# Tuning a helical minibinder against CEACAM4

The Ig-like V-type domain of human CEACAM4 presents a mixed surface: exposed isoleucines and tyrosines on its strands lie close to charged side chains and loop backbone. A binder has to cover the nonpolar parts without stranding polar groups away from water. Here a 79-residue minibinder meets that surface with helices 1 and 4.

Target sequence: FTIEALPSSAAEGKDVLLLACNISETIQAYYWHKGKTAEGSPLIAGYITDIQANIPGAAYSGRETVYPNGSLLFQNITLEDAGSYTLRTINASYDSDQATGQLH

Starting binder: SRAARLAVRRETFREAVRLVRRLLADRPEFFEREFERVVREFRRKVGSGEALSIDELLDALSDYDFIDFIVDVLRIARQ

The two are predicted to dock like this:
Amino acid sequence: FTIEALPSSAAEGKDVLLLACNISETIQAYYWHKGKTAEGSPLIAGYITDIQANIPGAAYSGRETVYPNGSLLFQNITLEDAGSYTLRTINASYDSDQATGQLH
Amino acid sequence: SRAARLAVRRETFREAVRLVRRLLADRPEFFEREFERVVREFRRKVGSGEALSIDELLDALSDYDFIDFIVDVLRIARQ
């Protein structure tokens, strides 16, 4: 799967969606990290499908929302939000995958 | 805050256990054995915390390991 920013570039104060594209399988959990890797980056938020639980992490700023399809919404972005964001997934077979997107 | 984070973790944990117990209602001894195994694994991950209560474990886990812990608890229902 891949990560696409919508819009691909946005001014300060606007909202941006980091869309998880081409997930064709059932996902048990989503982990959104601020950085280039899951293991090396602080967690913004997670979502656990079976119990519909949203779990804020240490990097959660109050402006982020994780949707059941794995997408991450940023409200009211700042220049400090620019950078890499990594989504880790656990699928129905409990296999892990990850992809990195950019916020400009 | 740390207290608010623990409250979220406790509720998330209760929801996960409730679901798995419901799905394994006909195999309660299997659930209890597997649950003890998962808890023991994650106690080791936090180091010298082998005597940790469930609440102490939930408070001690990193954000990443907490979500992994809940996923592994939910996984019991698929065994």

Every structure and outcome here is a model's prediction, not an experimental result. Each variant is built on and compared with the template, the best design so far. Residues belong to the binder unless marked as the target's.

## 1. V8F and A25P

V8 in helix 1 grazes target P56, while loop residue A25 has no lasting contact. The variant ranks about level, and the template stays. F8 rests on target I55 and P56, P25 remains unengaged, and T12 leaves target I55, so gain and loss may cancel.

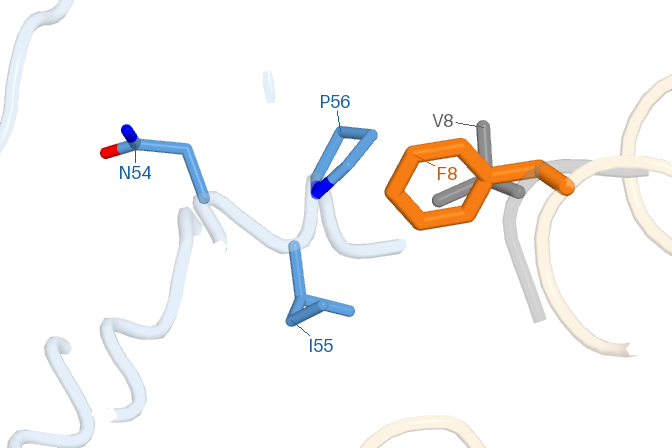
V8F beside target N54, I55 and P56, with the old side chain gray, the new one orange and target residues blue. Each close-up shows one of several predicted models, with close polar atoms joined by dashes; the text goes by what most predictions agree on, which may be fewer bonds.

## 2. R75V

R75 in helix 4 lies against target Y94. With valine, computed binding goes down sharply, and the mutation is dropped. V75 only brushes target Q28, and Y64 loses target A38 and E39. Valine is probably too short to cover the tyrosine ring.

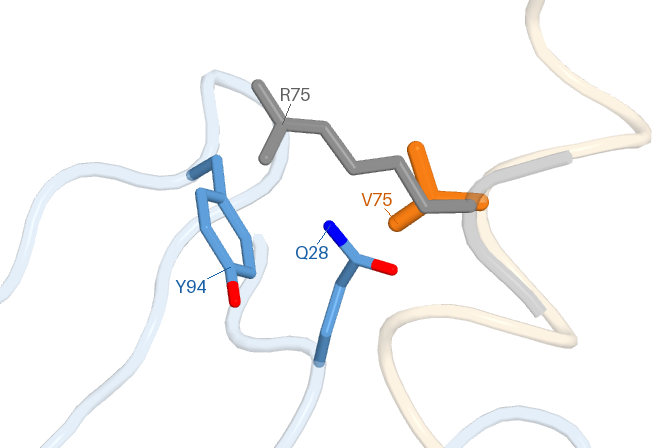
R75V with target Q28 and Y94.

## 3. D68A

D68 in helix 4 hydrogen-bonds to target Y31 and forms a salt bridge with target R88. The variant ranks higher and becomes the template. A68 bonds to target Y31 through its backbone, R5 and V8 settle on target P56, and D72 hydrogen-bonds to target Y94, though Y64 loses target H33, A38 and E39. In this setting, desolvating the carboxylate may cost more than the salt bridge repays.

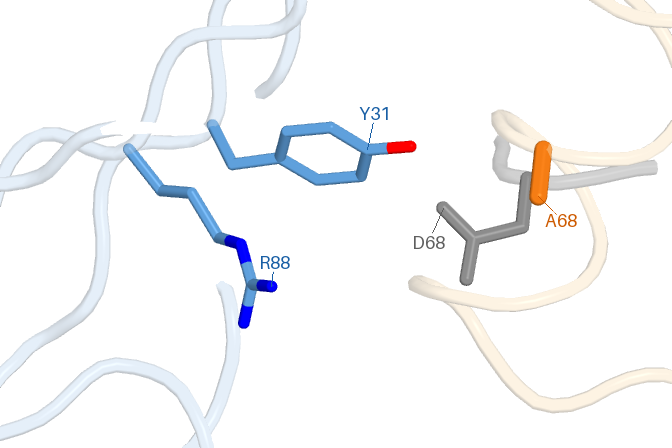
D68A with target Y31 and R88.

## 4. I70L and R75L

In helix 4, I70 touches target I48. R75 lies on target Q28 and Y94, hydrogen-bonding to the former and to the backbone of target A92. The pair underperforms badly in silico and is discarded. No reliable bound arrangement emerges. Losing arginine's polar reach could matter, but either mutation may contribute.

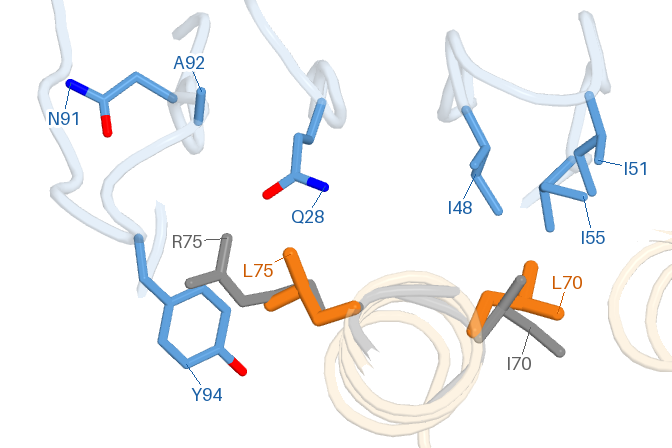
I70L and R75L laid onto the template's pose, near target Q28, I48, A92 and Y94.

## 5. F66V and A68P

Also in helix 4, F66 covers target I55, and the A68 backbone bonds to target Y31. This variant is predicted to bind far worse, so the template stands. Its placement is uncertain. Proline may distort the helix and valine may uncover the isoleucine, effects that cannot be separated here.

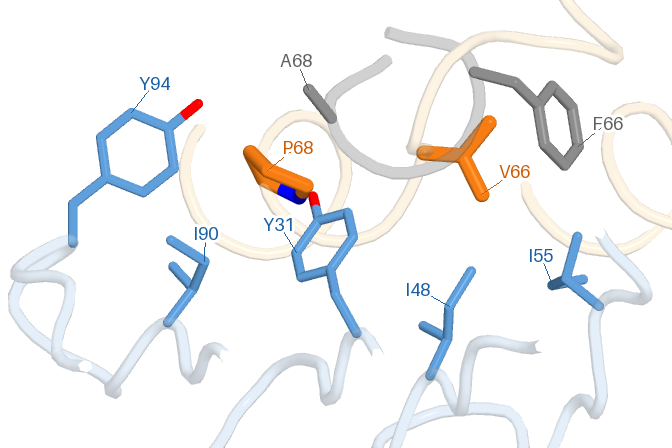
F66V and A68P laid onto the template's pose, near target Y31, I48 and I55.

## 6. I67Y

I67 in helix 4 nestles among target Y31, I48 and I55. Tyrosine ranks far lower and is not kept. The model cannot place this binder confidently; a large ring with a polar tip plausibly overfills the space.

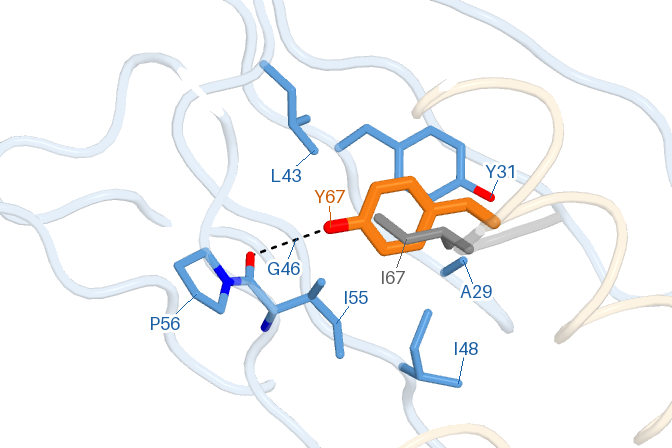
I67Y among target Y31, L43, I48 and I55.

## 7. I70L

I70, which touches target I48, now changes alone. The mutation is expected to reduce affinity, and isoleucine stays. L70 still meets target I48, and L74 gains target D50, so the contacts do not explain the decline. Branching may matter for fit. The larger fall in variant 4 suggests that R75L adds its own cost.

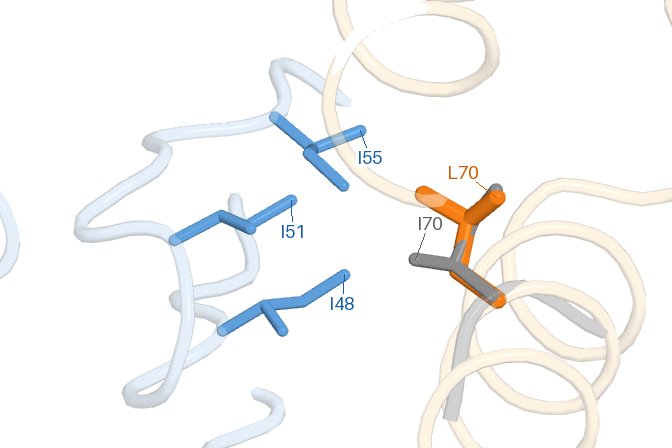
I70L with target I48, I51 and I55.

## 8. T12I

T12 in helix 1 sits against target I55. Computed binding goes down steeply, leaving the template unchanged. I12 keeps that contact, but R5 and V8 lose target P56. The extra bulk may lift this end of the helix.

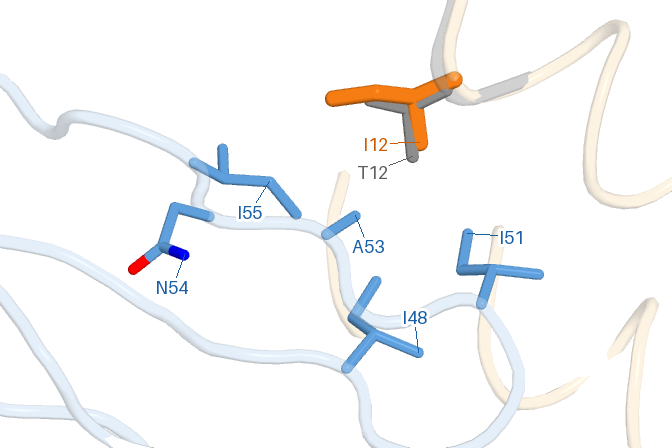
T12I with target I51, A53 and I55.

## 9. T12L

The same threonine on target I55 becomes leucine. This variant ranks far lower and is set aside. L12 shifts to target I51 and A53, R5 and V8 again leave target P56, and D63 loses target L43. New contacts from Y64 and L74 do not compensate. Both replacements suggest a preference for a small or polar side chain.

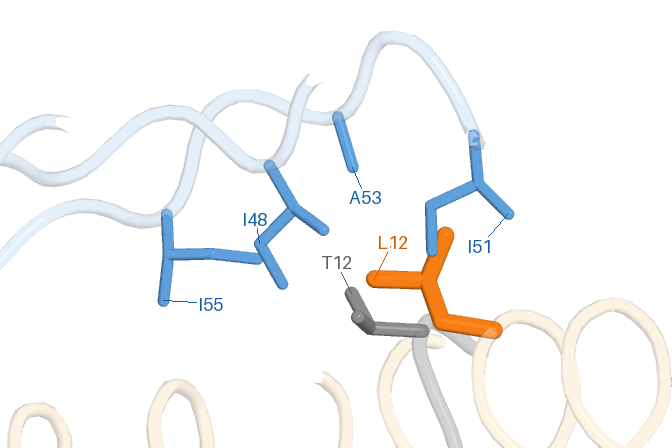
T12L with target I48, I51, A53 and I55.

## 10. E15Y

E15 in helix 1 only skims target I51. Predicted binding is essentially unchanged, as is the template. Y15 rests against that isoleucine, but added packing alone seems to be worth little here.

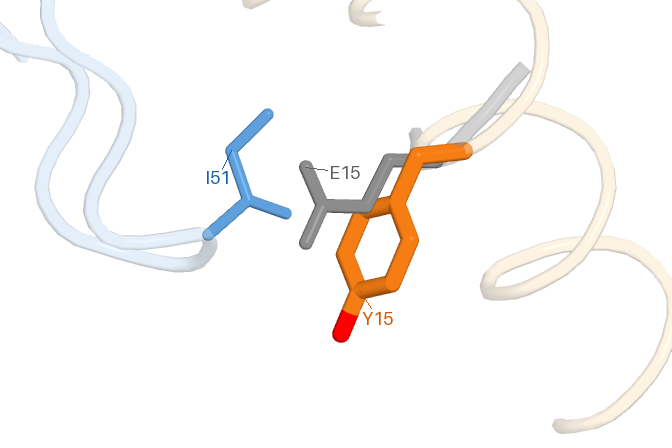
E15Y beside target I51.

## 11. E15R

Arginine now replaces the glutamate skimming target I51. The variant outperforms the template in silico and takes its place. R15 lies along target I51 and hydrogen-bonds to its backbone. L19 and L74 gain target D50, while R5 and V8 lose target P56. Since tyrosine's packing is neutral, the hydrogen bond or a positive charge near target D50 probably helps.

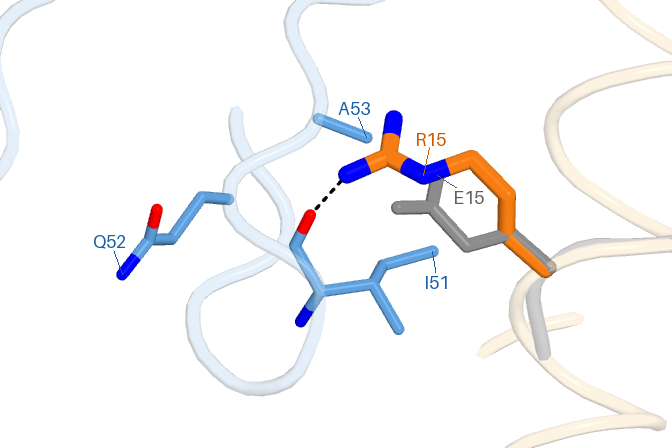
E15R with target I51, Q52 and A53.

## 12. R15H and V71I

R15 bonds to the backbone of target I51, and V71 in helix 4 touches target Y94. Together the mutations rank lower, and neither is kept. H15 retains packing without the hydrogen bond, while I71 adds target A29. Helix 1 regains target P56, but L19 and L74 leave target D50. Histidine's shorter reach is a plausible cause, although V71I is not tested alone.

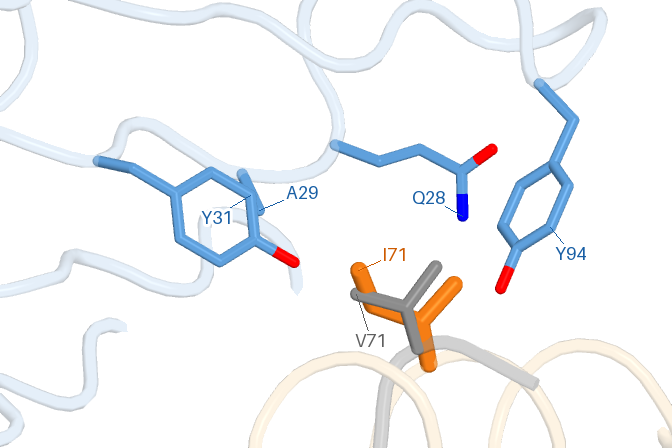
V71I with target Q28, A29, Y31 and Y94.

## 13. D63V

D63 in helix 4 contacts target L43 and G57 and hydrogen-bonds to the backbone of target A58. The variant is predicted to bind worse, so aspartate remains. V63 preserves the packing but cannot accept the hydrogen bond, which likely explains some of the loss. Y64 also stops packing against target R88.

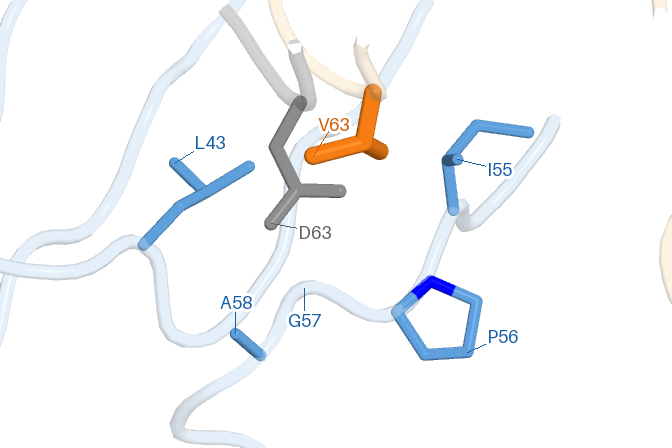
D63V with target L43, G57 and A58.

## 14. G49S

G49 occupies a binder loop with no persistent target contact. Computed binding holds steady, and the template is retained. S49 is equally unengaged, which probably explains the tolerance, although V71 picks up target Q28.

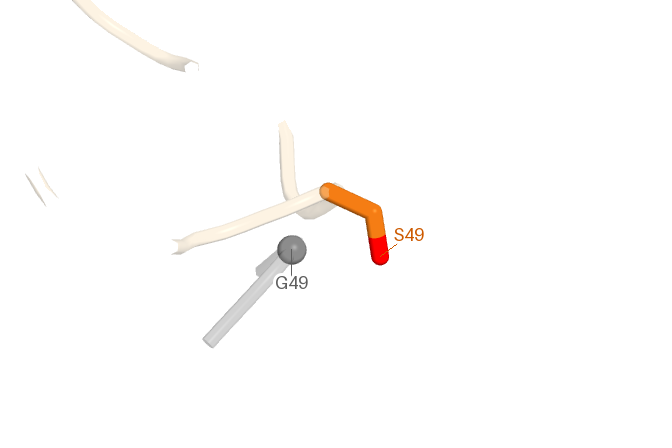
G49S, with no target residue close enough to draw.

## 15. Y64D and A68D

Y64 in helix 4 leans on target Y31 and R88, hydrogen-bonding to the latter, while the A68 backbone bonds to target Y31. The pair is expected to enhance affinity, and both enter the template. D64 hydrogen-bonds to target H33, and D68 recovers its bond to target Y31 and salt bridge with target R88. R5 and V8 return to target P56, as L19 and L74 leave target D50 and R75 loses its bond to target Q28.

Removing D68 helps in variant 3, so its value seems to depend on context. A smaller neighbor at 64 may let it pair better with target R88, but neither mutation is isolated here.

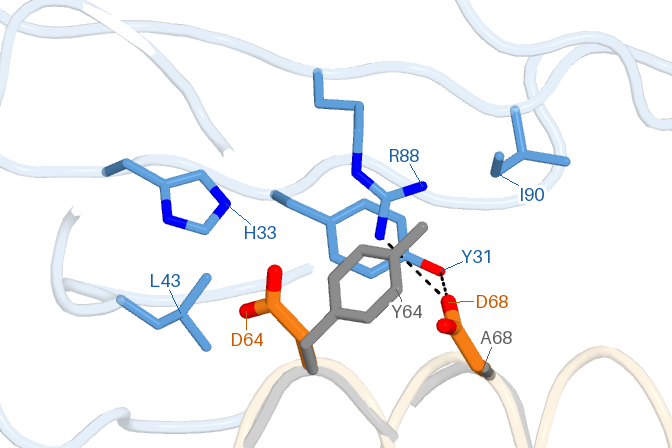
Y64D and A68D with target Y31, H33 and R88.

## 16. I54P and D64E

I54 in helix 3 makes no stable target contact, and D64 bonds to target H33. The ranking hardly moves, so neither mutation is adopted. P54 stays out of the interface, and E64 touches target H33 without the hydrogen bond. Retaining an acid may matter more than that particular bond.

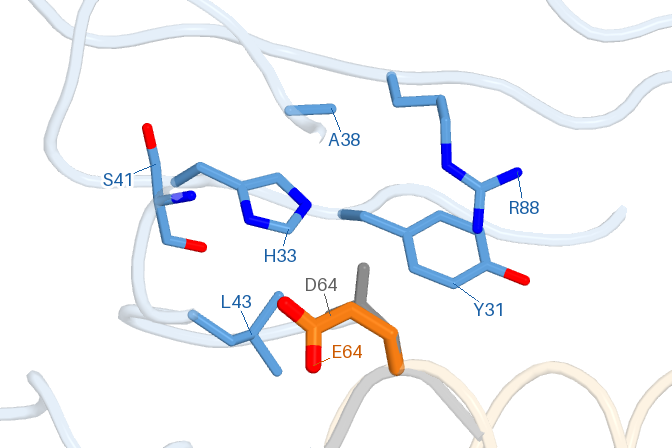
D64E with target Y31, H33, L43 and R88.

## 17. R15Q and D63F

R15 and D63 hydrogen-bond to the target backbone at I51 and A58, respectively. Replacing both ranks far lower, and the template holds. No trustworthy complex is predicted. Phenylalanine cannot make aspartate's bond and glutamine lacks arginine's charge, so either could contribute.

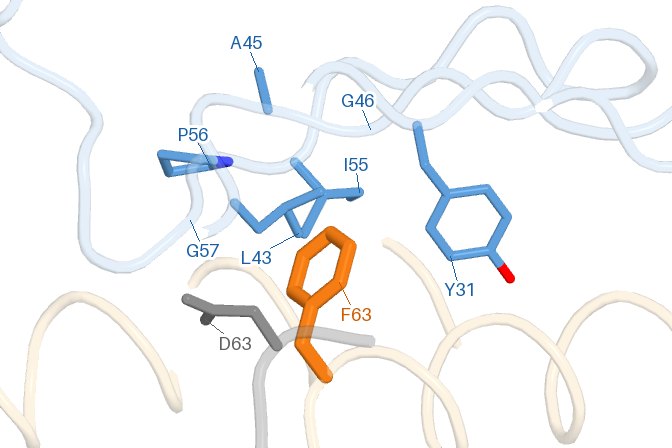
D63F with target L43, I55, P56 and G57.

## 18. D63M and I67F

D63 engages target L43, G57 and A58, while I67 sits among target Y31, I48 and I55. The variant underperforms greatly in silico and is not carried forward. M63 touches target P56, G57 and A58 without a hydrogen bond. F67 additionally reaches target A29, L43 and G46, but R5, V8 and T12 lose their contacts. The ring may wedge helix 1 away, and the missing bond may also cost.

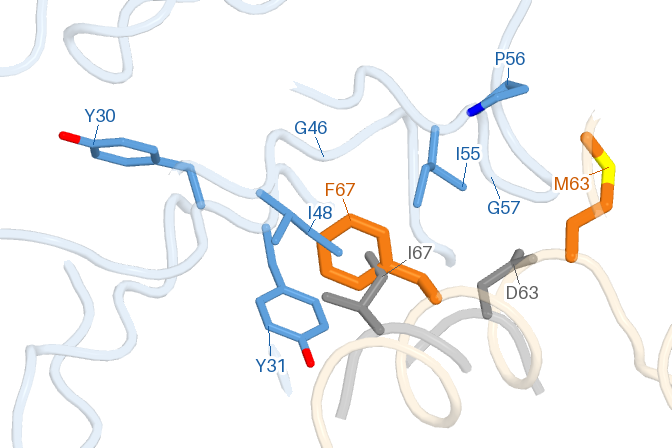
D63M and I67F with target Y31, I48, I55, P56 and G57.

## The final design

Variant 15 is the best overall, ranking far higher than the start with a confidently predicted interface. Its net mutations are E15R and Y64D, since position 68 returns to aspartate.

Final binder: SRAARLAVRRETFRRAVRLVRRLLADRPEFFEREFERVVREFRRKVGSGEALSIDELLDALSDDDFIDFIVDVLRIARQ

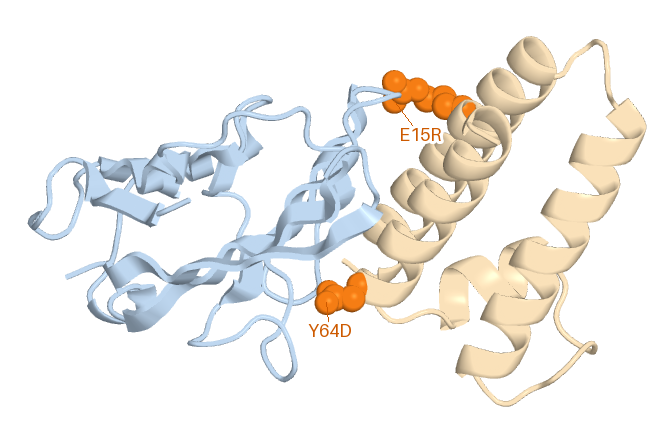
The final complex, with the target pale blue, the binder pale orange and side chains that differ from the start as orange spheres.

## What this target wants

The predictions favor a closely fitted nonpolar center, with F66, I67 and I70 covering target Y31, I48 and I55, and a small T12 alongside. Farther along helix 4, V71, R75 and R78 meet target Y94, with the long arginine preferred at 75 and R78 also pairing with target D50.

Around this center, they favor polar partners: arginine at 15 and aspartate at 63 for the target backbone, and an acid at 64 together with D68 for target H33, Y31 and R88. They argue against larger aliphatic residues at 12, leucine at 70 and nonpolar replacements at 63 or 75. Aromatic rings at 67 and proline within helix 4 also look best avoided, though phenylalanine and proline are tested there only alongside other mutations.